Scientist: The target is a bacterial transcriptional regulator of the XRE family: MRMHNPPHPGEVLKSLCLEPLGLSVTEAAEALGVSRKTLSSILNGRAGISPEMAIRLSMAFGTSAESWLNQQSMFDLWQAERRGPKPRVRRFKPTHREPNNGLEPTH

The starting antibody Fv, with its heavy (H:) and light (L:) chains each numbered sequentially, is: VH: EVQLVQSGAEVKKPGASVKVSCKASGYDIAFFPAHWVRQAPGQGLEWIGGIHLFIDLTKYRQKFQGRVTMTADTSTSTVYMELSSLRSEDTAVYYCARWGFDPDTGKYLKGLGVWGQGTLVTVSS VL: DVQVTQSPSSLSASVGDRVTITCRSSQSIQSGDGKSYLSWYLHKPGKAPQLLIYEVSNRASGVPDRFSGSGSGTDFTLTISSLQPEDFATYYCMQEYGFLYTFGQGTKVEIK

Backbone model:
């Protein structure tokens, strides 16, 4: 499903997970088994969600690890689509090939 | 575009229940907590409660605890508020609302930046 | 629960006046991240409320720069630097603390 206005994964973690549960960055980092610096960089948008971090988050909050990775990808794609003029890309047209009564195409 | 569209006006008797719907478009309700706010005639704005689908958390103002239930249906992108045991003082315009959002940074604004049009609920004998 | 009190309850002012509305919470609303989640709303009869200011001092998109917010701890202020005829409305502060939301009782601004 295409997501409009996808939140940054770090913002989801901060605003929808840590804050509603009353968790400090220090408490969350300890429970996730990562350094406070590692967690803070994700929360502030300086780092993305790695597959290892996605696993840790899924274990902690009951969401799937795929959900965290998909959220990262959806945010990145949305941002790329908004960043400026769309790239100039030519659409390839499929060529219908028909058998040539034993003759080979000259291309 | 982001929109919240609420169900139409309701007239109810005391003791009945009312269920107001709020259909969201332009975003995924799993990532934006929904809030319900009302205004009775001659009164100020009053927060009723909120539903956070991402971590399955619902919170209500204490005065509504036991009379209000907030639910959501992600397949129809709709949130609901049901208020039971209605009294005349429950006559109000009921709003659904969502946090504001900055699509350029992907961050929440942590104020209620998007509002439904309101639903008048009248409780009268 | 955190209680929130606005003052004044109403005021009358002329176009061009500077208007100040205050919002006081019963306890500090500063969260563990050092931020206070205090917002201001404009509400006109027959319309949905409109967000003006979030996180104490940030203007929402499309809000004129005559609106500003300030404060910390328990005391917060909305200022309208030069009142316009369209600013006739009731203004509310709202705070978030402990995942509960509380509106102030409102301030009605009437244009003389």
């Amino acid at each position: 499903m295409r997501m409009h206005n996808p939140p940054h994964p770090g913002e989801v973690l901060k605003s929808l997970c840590l804050e509603p549960l009353g968790l400090s960055v220090t408490e969350a980092a300890e429970a996730l088994g990562v350094s406070r610096k590692t967690l803070s960089s994700i929360l502030n948008g300086r780092a993305g969600i790695s597959p290892e971090m996605a696993i840790r988050l899924s274990m902690a909050f009951g969401t799937s690890a795929e959900s965290w990775l998909n959220q990262q990808s959806m945010f990145d794609l949305w941002q790329a689509e908004r960043r400026g003029p769309k790239p100039r890309v030519r659409r390839f047209k499929p060529t219908h090939r028909e058998p040539n009564n034993g003759l080979e195409p000259t291309h | 575009e982001v929109q919240l569209v609420q169900s139409g006006a309701e007239v109810k008797k005391p003791g009945a229940s009312v269920k107001v719907s709020c259909k969201a478009s332009g975003y995924d309700i799993a990532f934006f907590p929904a809030h319900w706010v009302r205004q009775a005639p001659g009164q100020g704005l009053e927060w009723i409660g909120g539903i956070h689908l991402f971590i399955d958390l619902t919170k209500y103002r204490q005065k509504f605890q036991g009379r209000v239930t907030m639910t959501a249906d992600t397949s129809t992108s709709t949130v609901y508020m049901e208020l039971s045991s209605l009294r005349s003082e429950d006559t109000a315009v009921y709003y659904c609302a969502r946090w504001g959002f900055d699509p350029d940074t992907g961050k929440y604004l942590k104020g209620l930046g998007v509002w439904g049009q309101g639903t008048l609920v009248t409780v009268s004998s | 629960d955190v209680q929130v009190t606005q003052s004044p309850s109403s005021l009358s002012a002329s176009v061009g006046d500077r208007v100040t509305i205050t919002c006081r919470s019963s306890q500090s609303i500063q969260s563990g991240d050092g931020k206070s989640y205090l917002s201001w709303y404009l509400h006109k009869p027959g319309k949905a409320p409109q967000l003006l200011i979030y996180e104490v001092s940030n203007r929402a998109s499309g809000v004129p720069d005559r609106f500003s917010g300030s404060g910390s701890g328990t005391d917060f202020t909305l200022t309208i630097s030069s009142l316009q005829p369209e600013d006739f409305a009731t203004y509310y502060c709202m705070q978030e603390y402990g995942f509960l939301y509380t509106f102030g009782q409102g301030t009605k601004v009437e244009i003389k």

Colleague: All the structures and binding effects here are computed predictions, not measurements.

Scientist: Would H:Asp28 to Tyr make the antibody bind any differently?

Colleague: Yes, it is predicted to bind more weakly. In CDR-H1, Tyr keeps Asp's contact with target Met3 and adds a hydrogen bond to the Met1 backbone. But H:Phe31 loses target Pro7 and Val12, and H:Phe32 also loses Pro7. That nonpolar packing may be worth more than the new bond. The starting design remains the current lead.

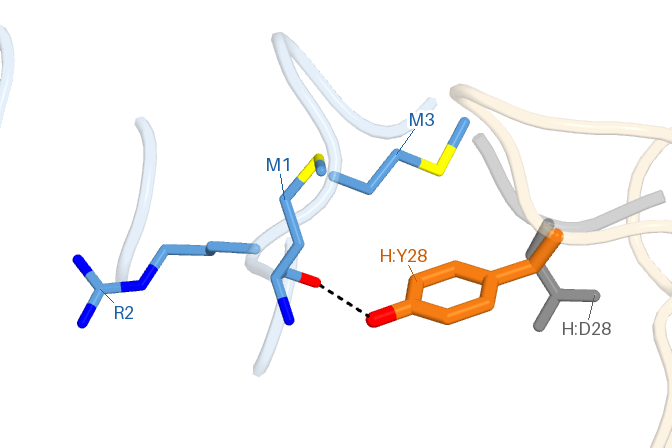
H:Asp28 to Tyr, with the old side chain gray, the new one orange, and target Met1, Arg2 and Met3 blue. Dashes in these pictures mark polar contacts in a single prediction; a bond that most other predictions lack is treated as absent in the text.

Scientist: Does combining H:Phe32 to Leu with H:Phe54 to Met strengthen or weaken the complex?

Colleague: It greatly weakens the predicted complex. In the current lead, H:Phe32 rests on target Pro7, while H:Phe54 in CDR-H2 sits among target Val12, Leu16, Cys17, Thr63 and Trp68. Flexible Met may fill that mostly hydrophobic patch less well than a ring, but the mutant cannot be placed reliably, and either mutation could be responsible.

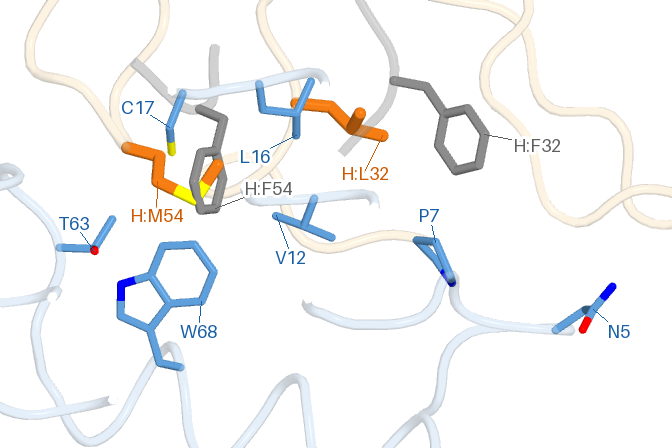
H:Phe32 to Leu and H:Phe54 to Met, with target Pro7, Val12, Leu16 and Trp68.

Scientist: Suppose it carries H:Ala30 to Trp, H:Phe32 to Asn and H:Lys110 to Leu. Is it a poorer binder?

Colleague: Yes, a far poorer one in the predictions. Trp adds bulk where Ala grazes target Leu16, and Asn removes the ring lying on target Pro7. In CDR-H3, Leu cannot reproduce Lys's hydrogen bond to target Ser15 or its salt bridge with Glu19. No dependable bound arrangement emerges, and the three effects cannot be separated.

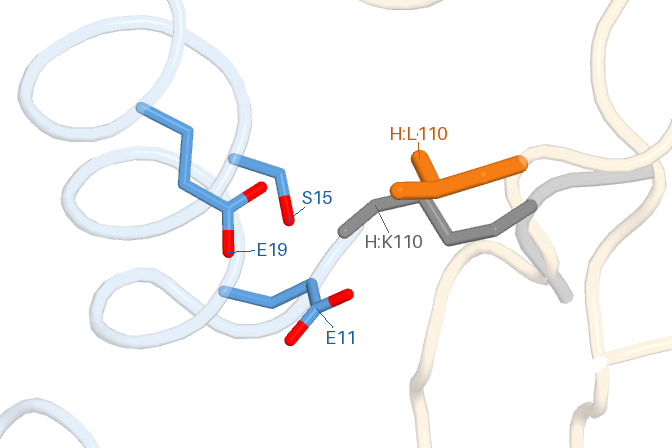
H:Lys110 to Leu near target Glu11, Ser15 and Glu19, with the mutant laid onto the earlier design's pose.

Scientist: Would L:Tyr37 to Asn change binding?

Colleague: No, predicted binding is essentially the same. This CDR-L1 Tyr only brushes target Lys14 and Glu19, and Asn makes no consistent contact, so there seems little to lose in this design. The current lead keeps Tyr.

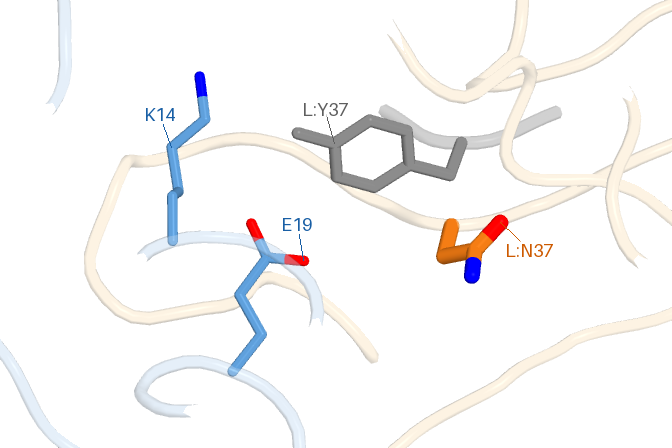
L:Tyr37 to Asn, with target Lys14 and Glu19.

Scientist: Do H:Phe32 to Tyr, H:Lys107 to Arg and L:Lys35 to Asn together strengthen or weaken the complex?

Colleague: Neither, as modelled. Arg keeps Lys's packing against target Glu11 and adds a salt bridge to it, but brings positive charge near target Lys14. Meanwhile, L:Asn35 removes a positive charge from beside that same lysine, and H:Tyr32 only skims target Pro7, where Phe packs. The gains and losses may cancel, and none of these mutations is kept.

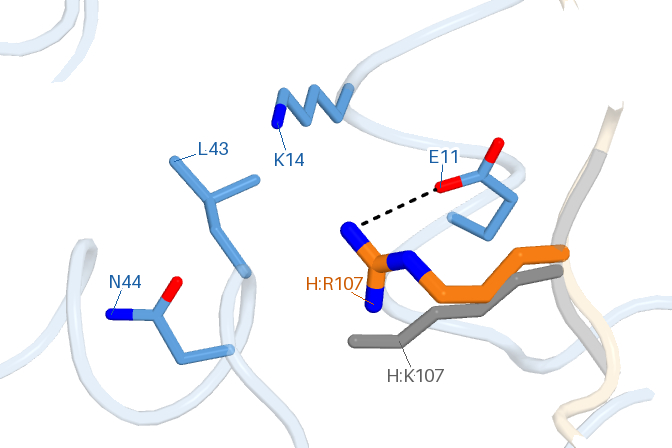
H:Lys107 to Arg, with target Glu11, Lys14, Leu43 and Asn44.

Scientist: Suppose we change H:Tyr108 to Asn. Does binding suffer?

Colleague: Yes, it is expected to suffer severely. This CDR-H3 Tyr lies across target Pro7, Glu11, Ser15 and Leu16, and its backbone hydrogen-bonds to Glu11. The mutant's placement is uncertain, but small, polar Asn probably cannot cover the surface that the ring does.

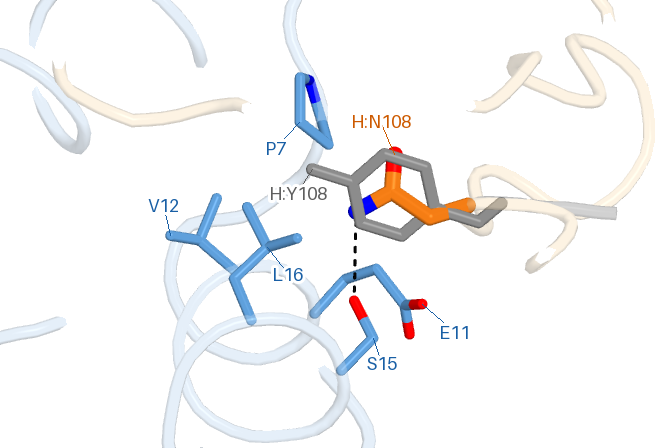
H:Tyr108 to Asn, with target Pro7, Glu11, Ser15 and Leu16.

Scientist: Would L:Gly98 to Lys make any difference?

Colleague: Yes, predicted binding is stronger, and this mutant becomes the current lead. Gly in CDR-L3 has no lasting contact, whereas Lys reaches target Gly22, so its length may usefully extend the interface. H:His52 also gains contacts with target Leu16 and Pro20, but those appear in earlier mutants that bring no improvement.

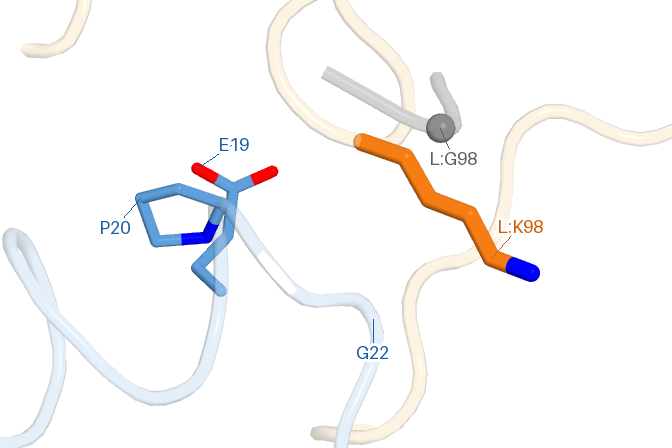
L:Gly98 to Lys near target Glu19, Pro20 and Gly22, with the old binder laid onto the new pose.

Scientist: Does pairing H:Ala30 to Thr with H:His52 to Asn tighten or loosen binding?

Colleague: It tightens predicted binding, and both mutations join the current lead. Thr lightly touches target Leu16. Asn in CDR-H2 keeps His's hydrogen bond to the Leu16 backbone but gives up packing against Leu16 and Pro20, while H:Leu57 now meets that proline. A compact polar residue may let its neighbours settle, though neither mutation can be credited alone.

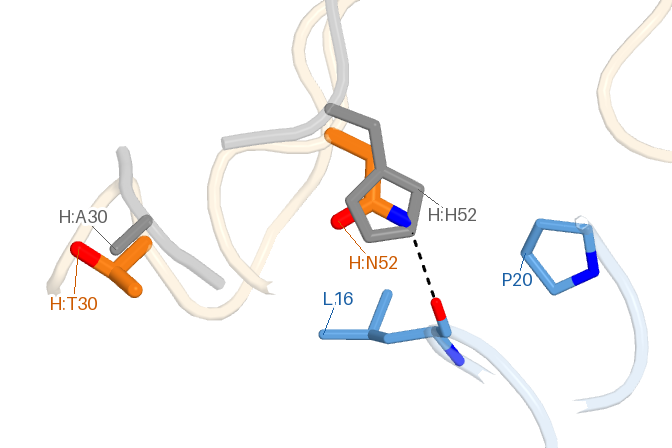
H:Ala30 to Thr and H:His52 to Asn, with target Leu16 and Pro20.

Scientist: Suppose we add H:Pro103 to Leu, H:Lys110 to Asn and L:Ser31 to Phe. Is that a poorer binder?

Colleague: No, it is predicted to be a better one, and all three enter the current lead. H:Leu103 trades Pro's backbone hydrogen bond to target Gln79 for one to Asn5, and lies against His4. L:Phe31 covers target Glu19 and Gly22, where Ser hardly reaches Glu19. The added packing plausibly outweighs losing H:Lys110's salt bridge to Glu19 and several H:Phe31 contacts, but the gain belongs to the set.

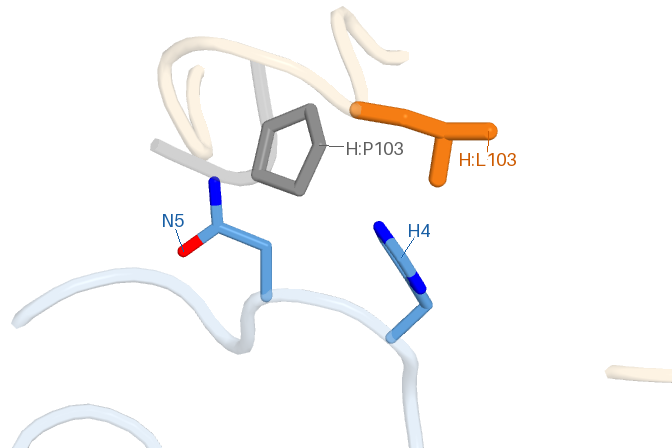
H:Pro103 to Leu, with target His4 and Asn5.

Scientist: Would H:Lys107 to Tyr together with L:Tyr37 to Asn alter binding?

Colleague: Yes, computed binding is weaker. H:Tyr107 meets target His8 as well as Glu11 and removes a like charge near Lys14, which looks harmless. However, L:Tyr37 now packs against target Glu19, which Asn scarcely reaches. That mutation, neutral earlier, may cost more in this setting, or H:Tyr107 may be at fault.

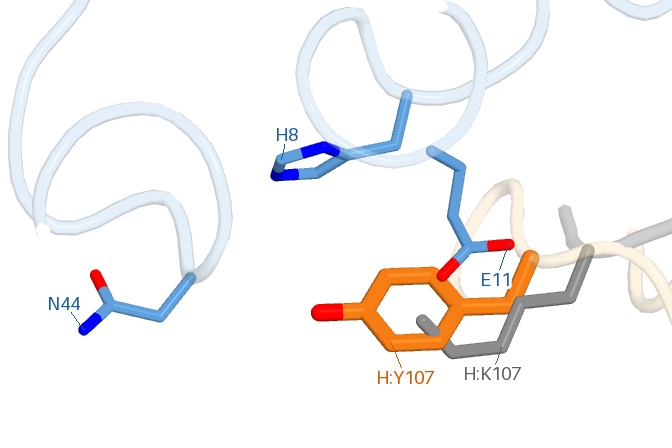
H:Lys107 to Tyr, with target His8, Glu11 and Asn44.

Scientist: Do H:Gly26 to Val and H:Phe54 to Val strengthen or weaken the complex?

Colleague: They weaken it sharply in the predictions. Either residue at H:26 only grazes target Met1. H:Val54 still touches target Val12, Leu16 and Trp68, and its backbone hydrogen-bonds to Thr63, but packing against Cys17 and Thr63 disappears. Underfilling that patch is the likelier cause, although replacing Gly could also strain CDR-H1.

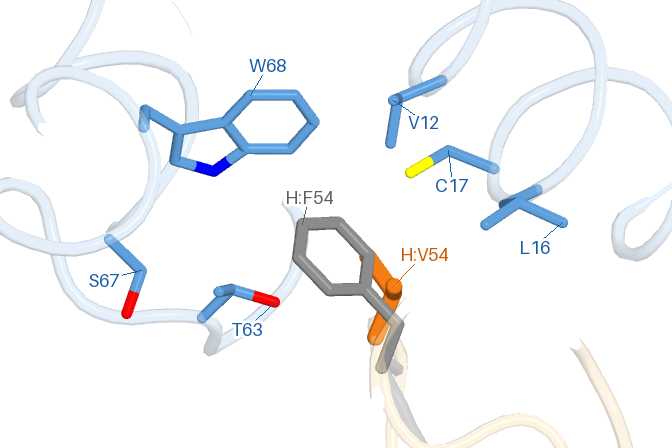
H:Phe54 to Val, with target Val12, Leu16, Cys17, Thr63 and Trp68.

Scientist: Suppose the mutations are H:Phe101 to Ile and L:Phe31 to Asn. Is the antibody worse off?

Colleague: Yes, its expected affinity falls. H:Ile101 keeps target Pro7 but exchanges Met3 for Asn5, while L:Asn31 keeps target Glu19 and loses Gly22. Broad rings may span these surfaces better, though the pair does not reveal which matters more.

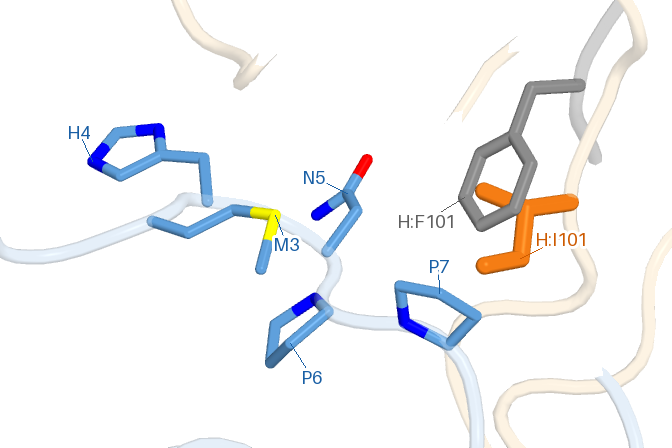
H:Phe101 to Ile, with target Met3 through Pro7.

Scientist: Would L:Phe99 to His affect binding?

Colleague: Yes, modelled binding is weaker. Phe in CDR-L3 rests on target Pro20. His retains that contact, adds target Leu16 and hydrogen-bonds to the Ser15 backbone, so the local contacts do not explain the decline. One possibility is the cost of taking a more polar ring out of water.

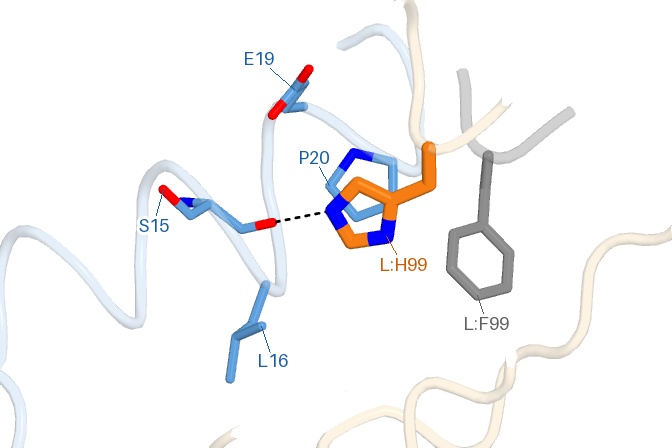
L:Phe99 to His, with target Ser15, Leu16, Glu19 and Pro20.

Scientist: Does H:Thr105 to Ser strengthen or weaken the interaction?

Colleague: It is predicted to do neither. Both residues make only glancing contact with target Asn5, so Thr's extra methyl group seems unimportant. The current lead keeps Thr.

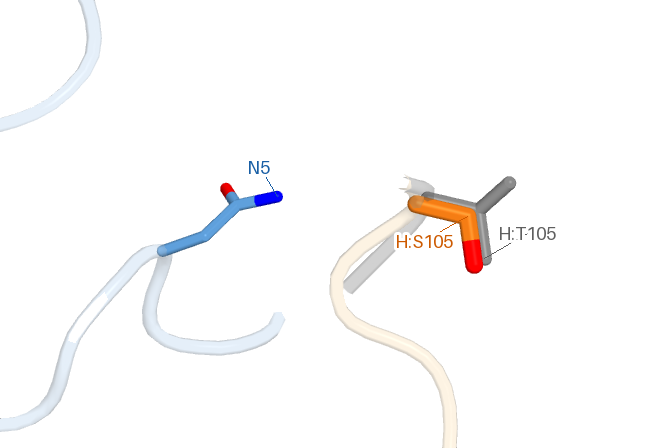
H:Thr105 to Ser, with target Asn5.

Scientist: Suppose we change H:Asn52 to Trp. Does it become a poorer binder?

Colleague: Yes, predicted binding is much poorer. The hydrogen bond to the target's Leu16 backbone disappears, and despite its size, Trp only skims Leu16 and Pro20. H:Leu57 also loses target Leu21, and L:Phe31 loses target Glu19, suggesting that the bulky ring disturbs the surrounding fit.

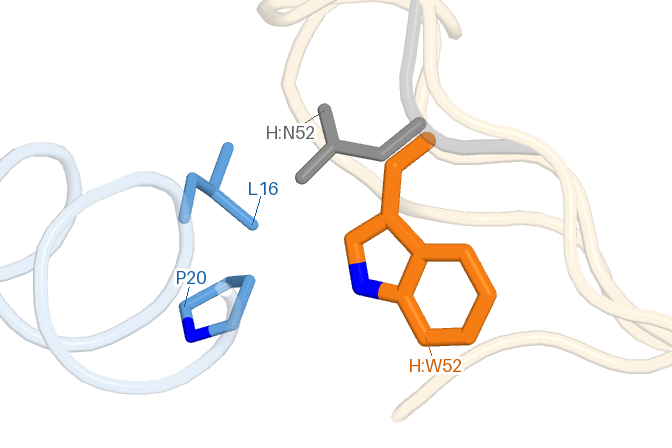
H:Asn52 to Trp, with target Leu16 and Pro20.

Scientist: Would H:Phe31 to Gln leave it binding any differently?

Colleague: No, about the same by prediction. Although H:Phe31 packs against the target in the starting design, in the current lead it merely brushes target Leu16 and Gln71, as does the replacement. The ring appears dispensable here, but the mutation is not kept.

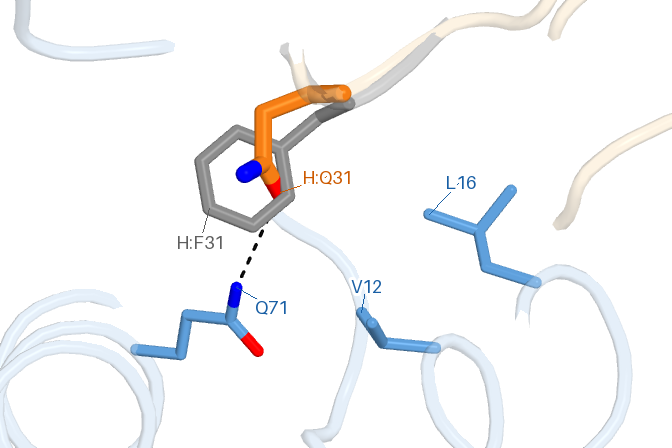
H:Phe31 to Gln, with target Val12, Leu16 and Gln71.

Scientist: Which design is best overall?

Colleague: The one carrying H:Ala30 to Thr, H:His52 to Asn, H:Pro103 to Leu, H:Lys110 to Asn, L:Ser31 to Phe and L:Gly98 to Lys. It is predicted to bind far better than the start, with a confidently modelled interface. Its sequence is: VH: EVQLVQSGAEVKKPGASVKVSCKASGYDITFFPAHWVRQAPGQGLEWIGGINLFIDLTKYRQKFQGRVTMTADTSTSTVYMELSSLRSEDTAVYYCARWGFDLDTGKYLNGLGVWGQGTLVTVSS VL: DVQVTQSPSSLSASVGDRVTITCRSSQSIQFGDGKSYLSWYLHKPGKAPQLLIYEVSNRASGVPDRFSGSGSGTDFTLTISSLQPEDFATYYCMQEYKFLYTFGQGTKVEIK

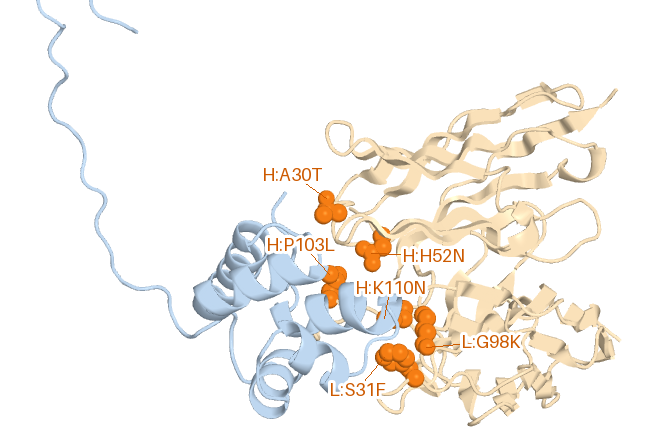
The whole final complex, with the target pale blue, the binder pale orange, and side chains that differ from the start as orange spheres.

Scientist: So what does this target want from a binder?

Colleague: The predictions favor aromatic packing around the target's Leu16, with H:Phe54 in the patch reaching Cys17 and Trp68, and H:Tyr108 across Pro7, Glu11 and Ser15. H:Pro33 and H:Trp99 also touch Leu16, though neither is varied. At H:52, they favor a compact side chain that hydrogen-bonds to the target backbone.

Around that core, they prefer nonpolar L:Phe99 on target Pro20 and long L:Lys98 reaching target Gly22. Combined mutations give less direct support to L:Phe31 over target Glu19 and Gly22, and to H:Phe101 and H:Leu103 along the target's N-terminal loop.

They argue against shrinking the central rings, putting a bulky residue at H:52 or making L:99 polar. An extra hydrogen bond or salt bridge does not ensure better predicted binding, especially when packing is lost elsewhere.